The target is a rhodanese-like domain-containing protein from Halobacteriales.

Target sequence: MVESMSVADLRARIEGGEPSQVVDVRRAWAYHEAHVPGAVNLPLPELPERVDEVDWEAEIVCVCPKGESSLRAARLLEAYEGVPDGATVYNLDDGLRAWDGPVESGADRTTASADGEDAPF

Starting nanobody (VHH), numbered sequentially along the chain: QVQLQESGGGLVQPGGSLRLSCAASGSDARLWLAGWYRQPPGKQREWVATISIFGKTDYADSVKGRFAISRDNAKNTVYLQMNDLKPEDTAVYYCNADTHEGTSWGQGTQVTVSS

Co-folded model of the target and the binder:
């Protein structure tokens, strides 16, 4: 079951030293400009083929600019057997446009994706 | 947008079988999560079965063992094989799917189980 996570809750988890596993489904270009610290970048069109690149943990948060695309990503992850049965998959419903926490810049070390046409936030 | 088209409904006797199809069309019509819902006469729409792009299936208890959901990824099509049909399976059956572009519903196909 996909649960909702607020910007305030995610920020508190990051700043409290117990971060969730954040999955950013924007294109690599937007991720490079600014992203939630520690997030992995799995662009939405590539997600079904790339779910096996991540060691999924107990708490997963999907993010995108508005919270709409990431909800579909979260539903997909709930159907993926590589996500532990006891894991909770969240969607950042308010989206990265509401994000007021810390950010990082630069490429995702695990992979780089082909470019697309999206805003960073 | 992805468009969904159901087919395969009809009239069948109790104990009979039908196979429903749901074909997706549109740009990048890969079905991430797809499923069947049904609306019996005078009742609320209820979930029947789901299949993911990874092949994971799940069923409502009322159809488990009688219905089988499957997919053909090359055709972007999802199927519902309905066996041992009962009068209580009478309903309009709807296809529903998530794609990377959004969530879509078909227009429905009537299944009637009657002597």
């Amino acid at each position: 079951m996909v649960e909702s996570m607020s910007v305030a809750d995610l920020r508190a988890r990051i700043e409290g030293g117990e971060p969730s596993q954040v999955v950013d489904v924007r294109r690599a270009w937007a991720y490079h400009e600014a992203h939630v610290p520690g997030a992995v970048n799995l662009p939405l069109p590539e997600l079904p083929e790339r779910v096996d690149e991540v060691d999924w943990e107990a708490e997963i948060v999907c993010v995108c600019p508005k919270g709409e695309s990431s909800l579909r990503a979260a539903r997909l992850l709930e159907a993926y057997e590589g996500v532990p049965d006891g894991a909770t998959v969240y969607n950042l419903d308010d989206g990265l446009r509401a994000w007021d926490g810390p950010v990082e810049s630069g490429a995702d070390r695990t992979t780089a994706s082909a470019d697309g046409e999206d805003a960073p936030f | 947008q992805v468009q969904l088209q159901e087919s395969g409904g009809g009239l069948v006797q109790p104990g009979g079988s039908l196979r429903l199809s749901c074909a997706a069309s549109g740009s990048d019509a890969r079905l991430w999560l797809a499923g069947w819902y049904r609306q019996p006469p005078g009742k609320q729409r209820e979930w029947v079965a789901t299949i993911s792009i990874f092949g994971k299936t799940d069923y409502a208890d009322s159809v488990k063992g009688r219905f089988a959901i499957s997919r053909d990824n090359a055709k972007n099509t999802v199927y519902l094989q309905m066996n041992d049909l009962k009068p209580e399976d009478t309903a309009v059956y709807y296809c529903n799917a998530d794609t990377h572009e959004g969530t879509s519903w078909g227009q429905g196909t009537q299944v009637t189980v009657s002597s």

All structures and binding outcomes described here are computed predictions, not experimental measurements.

## Trial 1: L33D

The L33D variant is assessed first, and its predicted binding to the target is far weaker than that of the starting design. Binder L33, in CDR1, rests against target R75, whereas with aspartate the complex cannot be modelled with confidence. An acid might seem a natural partner for arginine, but arginine also offers a nonpolar stretch of side chain, and leucine probably suits that surface better than a short, charged group does. The starting design remains the current lead.

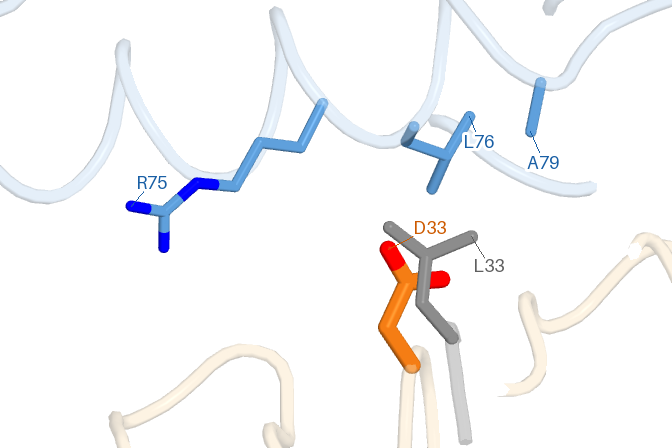
L33D is shown with the old side chain in gray, the new one in orange, and target R75, L76 and A79 in blue. The close-ups each come from a single predicted structure, whose polar contacts are dashed; the text follows the consensus of the predictions, so the two can differ.

## Trial 2: F54W

The prediction for F54W is essentially no change in binding. Binder F54, in CDR2, covers a largely hydrophobic patch formed by target P48, V51, L76, A79 and Y80. Tryptophan keeps these contacts and adds a hydrogen bond to the P48 backbone, while binder L33 gains contact with target L76. However, binder W32 loses contact with target L47, binder K56 leaves target A79, and the backbone of binder T99 no longer bonds to target R72. The gains and losses may offset each other, and the replacement is not retained in this trial.

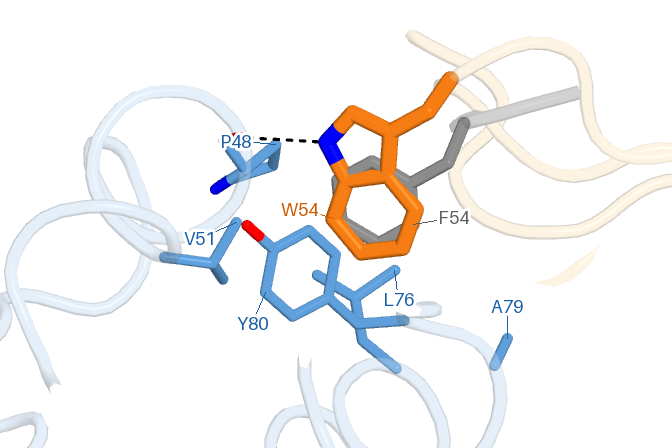
F54W is shown with target P48, V51, L76, A79 and Y80.

## Trial 3: G102E

Judged against the current lead, G102E confers improved predicted binding. This CDR3 position only grazes target R72, whether it holds glycine or glutamate, and no salt bridge appears. The new contact comes from the neighbouring binder residue, E101, whose backbone now forms a hydrogen bond with R72. The benefit may therefore be indirect: removing a flexible glycine could steady the loop, and the added negative charge could complement the nearby target arginines. The G102E variant becomes the current lead.

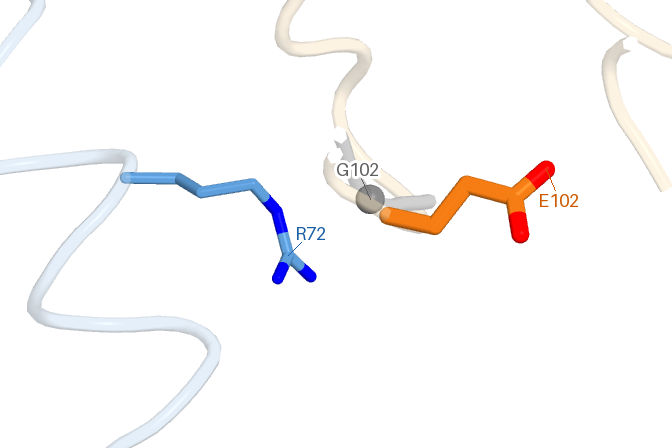
G102E is shown beside target R72.

## Trial 4: F54K

Relative to the current lead, F54K makes the modelled interaction far weaker. The phenylalanine ring lies against target P48, V51, L76, A79 and Y80, and the lysine variant has no reliable placement on the target. Lysine lacks a broad, flat face, and burying its charge against this mostly nonpolar patch is likely to be costly. F54 is kept.

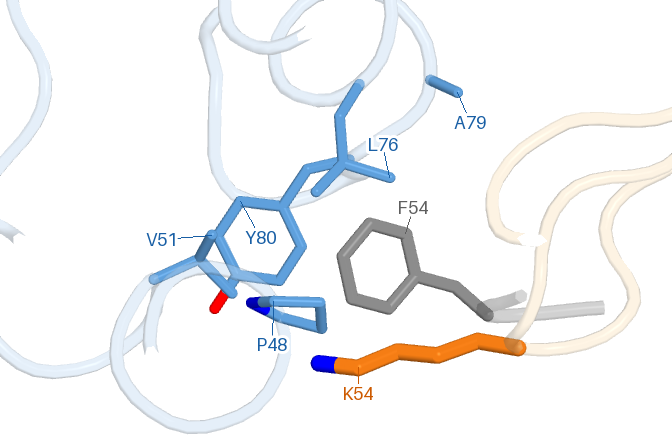
The F54K variant is laid onto the earlier design's pose, with target P48, V51, L76, A79 and Y80.

## Trial 5: T103E

The T103E variant is predicted to bind far more weakly than the current lead. Binder T103, in CDR3, forms a hydrogen bond with target R75. Glutamate gives up that bond and makes only marginal contact with target R72, while the backbones of binder T99 and H100 lose their hydrogen bonds to R72. Negative charge near the arginines is evidently not enough, and the longer side chain may disturb the loop shape that lets the backbone engage them. T103 is kept.

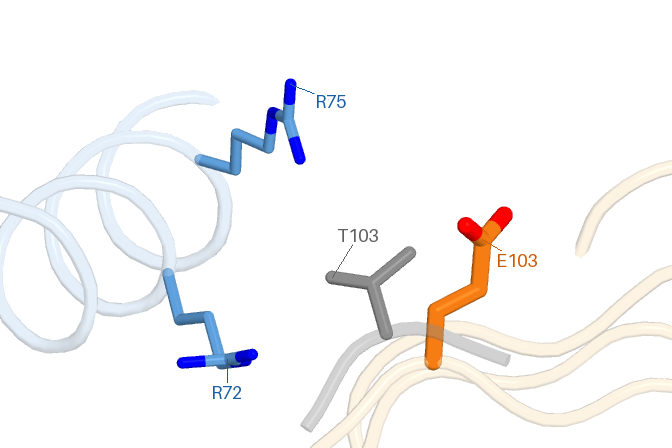
T103E is shown with target R72 and R75.

## Trial 6: D98W

The computed result for D98W is a large loss of binding. Binder D98, in CDR3, lies against target R72 and forms a salt bridge with target R75. Tryptophan touches both arginines but cannot supply the charge pairing, and the backbone hydrogen bonds from binder H100 and E101 to R72 disappear. The missing charge and the added bulk may both contribute. The current lead is unchanged.

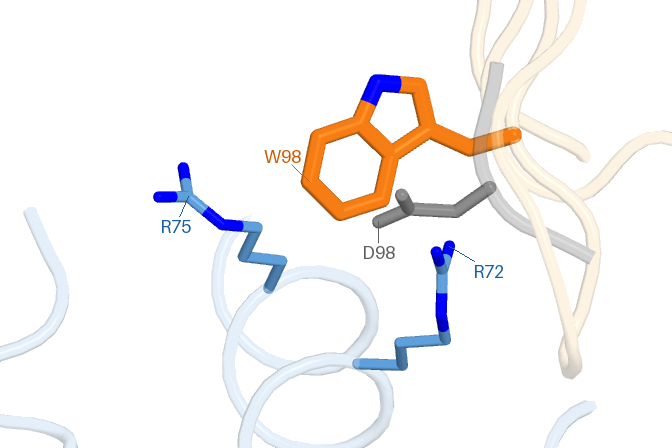
D98W is shown with target R72 and R75.

## Trial 7: L33R

Compared with the current lead, L33R confers greatly diminished predicted binding. The replacement removes the leucine that sits against target R75, and no dependable bound arrangement emerges. Repulsion between the arginines is possible, but the oppositely charged aspartate also fares badly here. The simpler inference is that binder position 33 needs a nonpolar side chain and tolerates charge of either sign poorly. L33 stays.

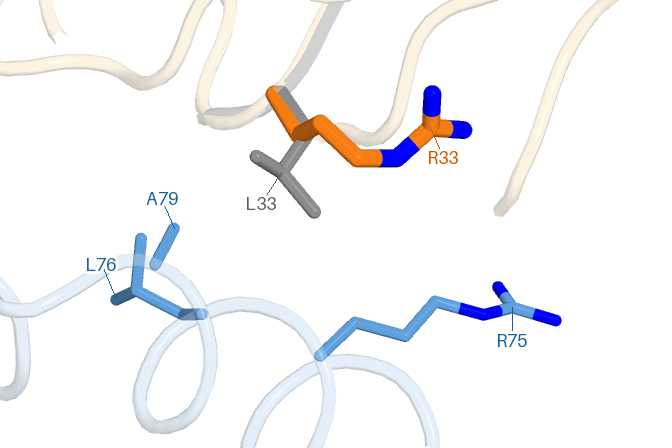
The L33R variant is laid onto the earlier design's pose, with target R75, L76 and A79.

## Trial 8: F54V

Relative to the current lead, F54V is expected to make the interaction far weaker. Valine preserves the hydrophobic character of the position, yet the variant cannot be placed on the target with confidence. Its short, branched side chain probably cannot span target P48, V51, L76, A79 and Y80 as phenylalanine does. Together with F54K, this suggests that size and shape matter alongside hydrophobicity. The replacement is discarded.

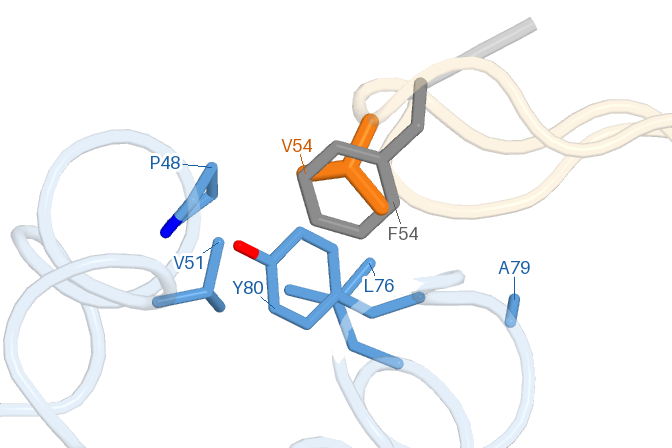
F54V is shown with target P48, V51, L76, A79 and Y80.

## Trial 9: S52A

For the S52A variant, predicted binding is on par with that of the current lead. Serine and alanine at this CDR2 position both just brush target A79, although the neighbouring binder residue I53 loses its contact with target P48 in the variant. The serine hydroxyl appears to contribute little, and the I53 contact seems dispensable in this setting. The current lead keeps S52.

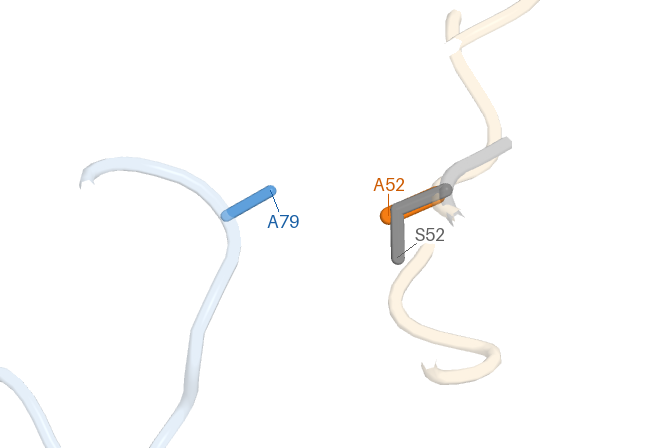
S52A is shown beside target A79.

## Trial 10: F54W

The prediction for F54W, now made on the design carrying G102E, is a gain in binding. Tryptophan again covers target P48, V51, L76, A79 and Y80 and forms a hydrogen bond with the P48 backbone, something its indole NH allows and a phenyl ring does not. Unlike in trial 2, no contacts are lost elsewhere. G102E is the only sequence difference between the two backgrounds, so it may help the interface accommodate the larger ring. A replacement that is neutral in one design can thus be useful in another. The variant with F54W and G102E becomes the current lead.

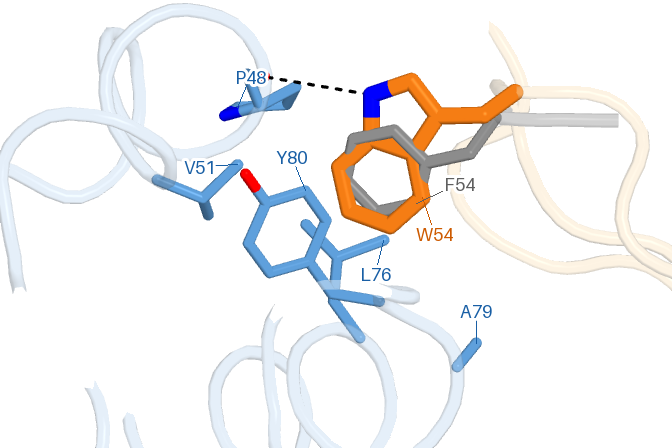
F54W is shown among target P48, V51, L76, A79 and Y80.

## Trial 11: W32Y

Judged against the current lead, W32Y confers stronger predicted binding. Binder W32, in CDR1, contacts target L44, L47, P48 and L76. Tyrosine gives up L47, retains the others, and adds hydrogen bonds to the backbone of target L44 and P45. The smaller ring may fit this nonpolar surface more comfortably, although this trial cannot separate the effect of fit from that of the new bonds. W32Y joins F54W and G102E in the current lead.

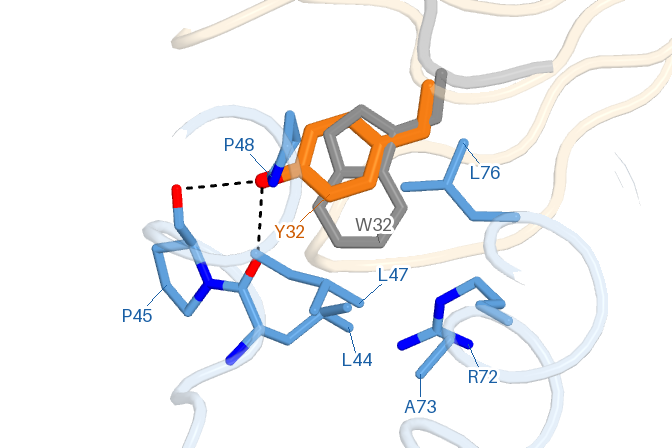
W32Y is shown with target L44, P45, L47, P48, R72, A73 and L76.

## Trial 12: Y32L

Relative to the current lead, Y32L makes the modelled interaction neither appreciably stronger nor weaker. Leucine stays against target L44 and L76 but loses the contact with target P48 and the hydrogen bonds to the target backbone. These losses cost little, which argues against the hydrogen bonds being the main source of the gain in trial 11. Hydrophobic contact from a side chain smaller than tryptophan may be sufficient. Y32 is retained.

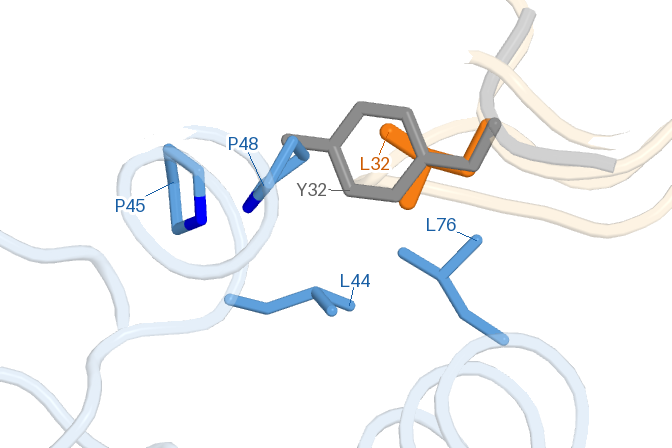
Y32L is shown with target L44, P45, P48 and L76.

## Trial 13: Y32F

The Y32F variant is computed to bind about as well as the current lead. Phenylalanine lacks only the tyrosine hydroxyl, so the comparison tests that group directly. The hydrogen bonds disappear, while the ring sits against target L44, P45, P48 and L76. The similar outcomes for tyrosine, leucine and phenylalanine point to their shared contact with L44 and L76 as the important feature. The current lead keeps Y32.

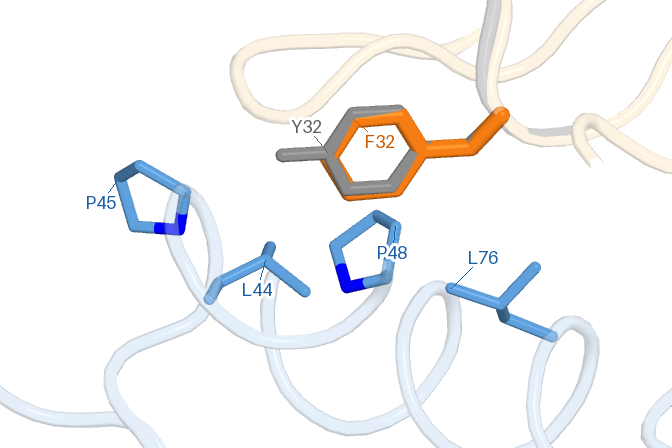
Y32F is shown with target L44, P45, P48 and L76.

## Trial 14: D98N

The predicted effect of D98N is a loss of binding. Asparagine is close to aspartate in size but carries no charge. The salt bridge with target R75 is lost, and the side chain only skims target R72 and R75. A new contact between binder L33 and target L76 does not make up the difference. This supports a role for the charge at position 98, with the larger loss from tryptophan plausibly reflecting additional disruption of CDR3. D98 is kept.

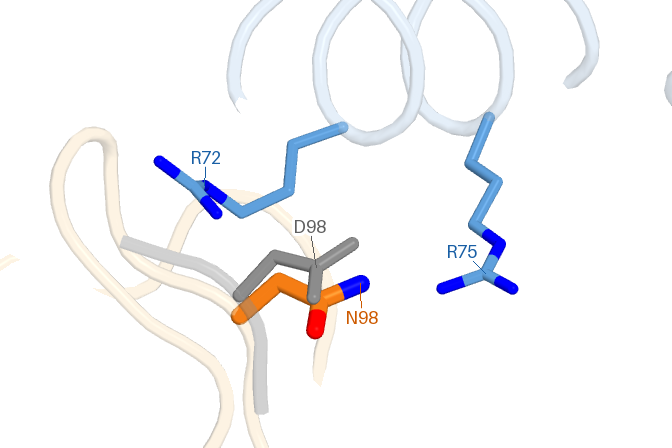
D98N is shown with target R72 and R75.

## Trial 15: W54V

Compared with the current lead, W54V confers much weaker predicted binding. The replacement removes the ring that covers target P48, V51, L76, A79 and Y80 and bonds to the P48 backbone, and the resulting complex is too uncertain to interpret. As in trial 8, valine is probably too small for the patch, and having tyrosine at binder position 32 does not compensate. W54 stays.

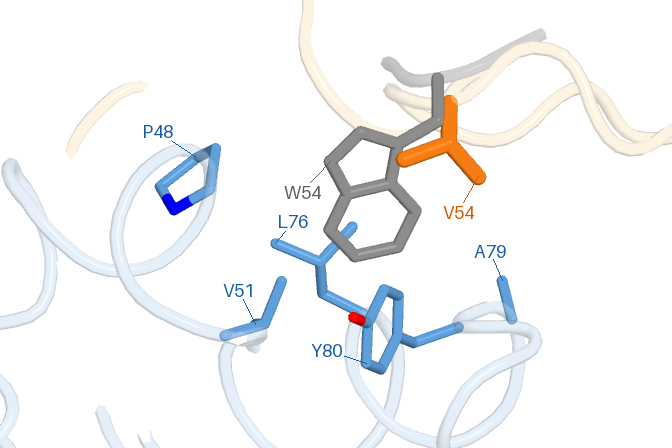
The W54V variant is laid onto the earlier design's pose, with target P48, V51, L76, A79 and Y80.

## Trial 16: I53R

Relative to the current lead, I53R makes the predicted interaction far weaker. Binder I53, in CDR2, rests on target P48, while the arginine variant yields no trustworthy binding geometry. Loss of that contact alone does not explain the result, since it also disappears in trial 9 at little cost. A long, charged side chain may instead be hard to accommodate beside the hydrophobic patch. I53 is retained.

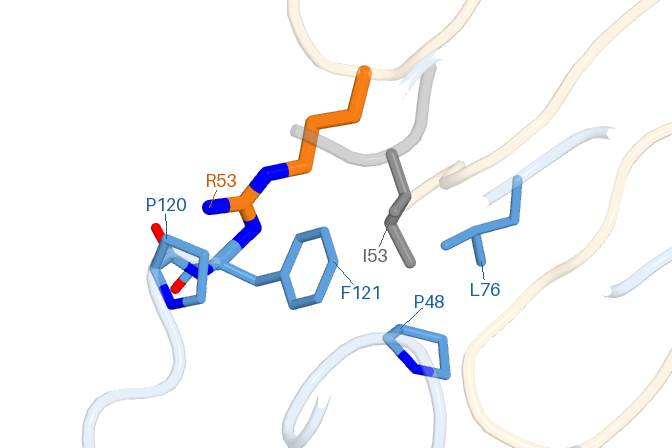
I53R is shown with target P48, L76, P120 and F121.

## Final design and target preferences

The best design overall carries W32Y, F54W and G102E. It is predicted to bind far more strongly than the starting nanobody, and its interface is modelled with confidence.

Final sequence: QVQLQESGGGLVQPGGSLRLSCAASGSDARLYLAGWYRQPPGKQREWVATISIWGKTDYADSVKGRFAISRDNAKNTVYLQMNDLKPEDTAVYYCNADTHEETSWGQGTQVTVSS

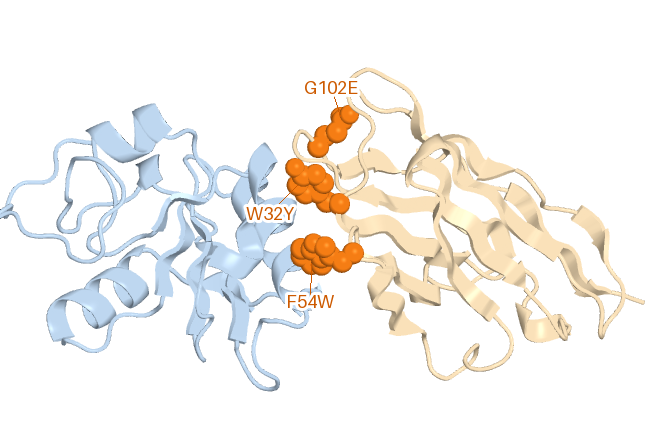
The final complex is shown with the target in pale blue, the binder in pale orange, and the side chains introduced by W32Y, F54W and G102E as orange spheres.

The predictions favor a binder that covers the target's hydrophobic, mostly helical surface with CDR1 and CDR2. Binder position 54 calls for a large aromatic side chain over target P48, V51, L76, A79 and Y80, with tryptophan preferred when E102 is present. At binder position 32, tyrosine improves on tryptophan, and phenylalanine or leucine serves about as well as tyrosine against target L44 and L76. Binder L33 and I53 are best left nonpolar. Binder R30 forms a salt bridge with target E49 and a hydrogen bond with the backbone of target P45, although no trial tests its importance.

At target R72 and R75, the predictions favor precisely placed polar groups from CDR3. Binder D98 and T103 engage R75, the backbones of binder T99, H100 and E101 bond to R72, and glutamate is preferred to glycine at binder position 102. The changes to avoid in the binder are charged side chains at position 33, arginine at 53, a small or charged residue at 54, loss of the acid at 98, and glutamate in place of threonine at 103.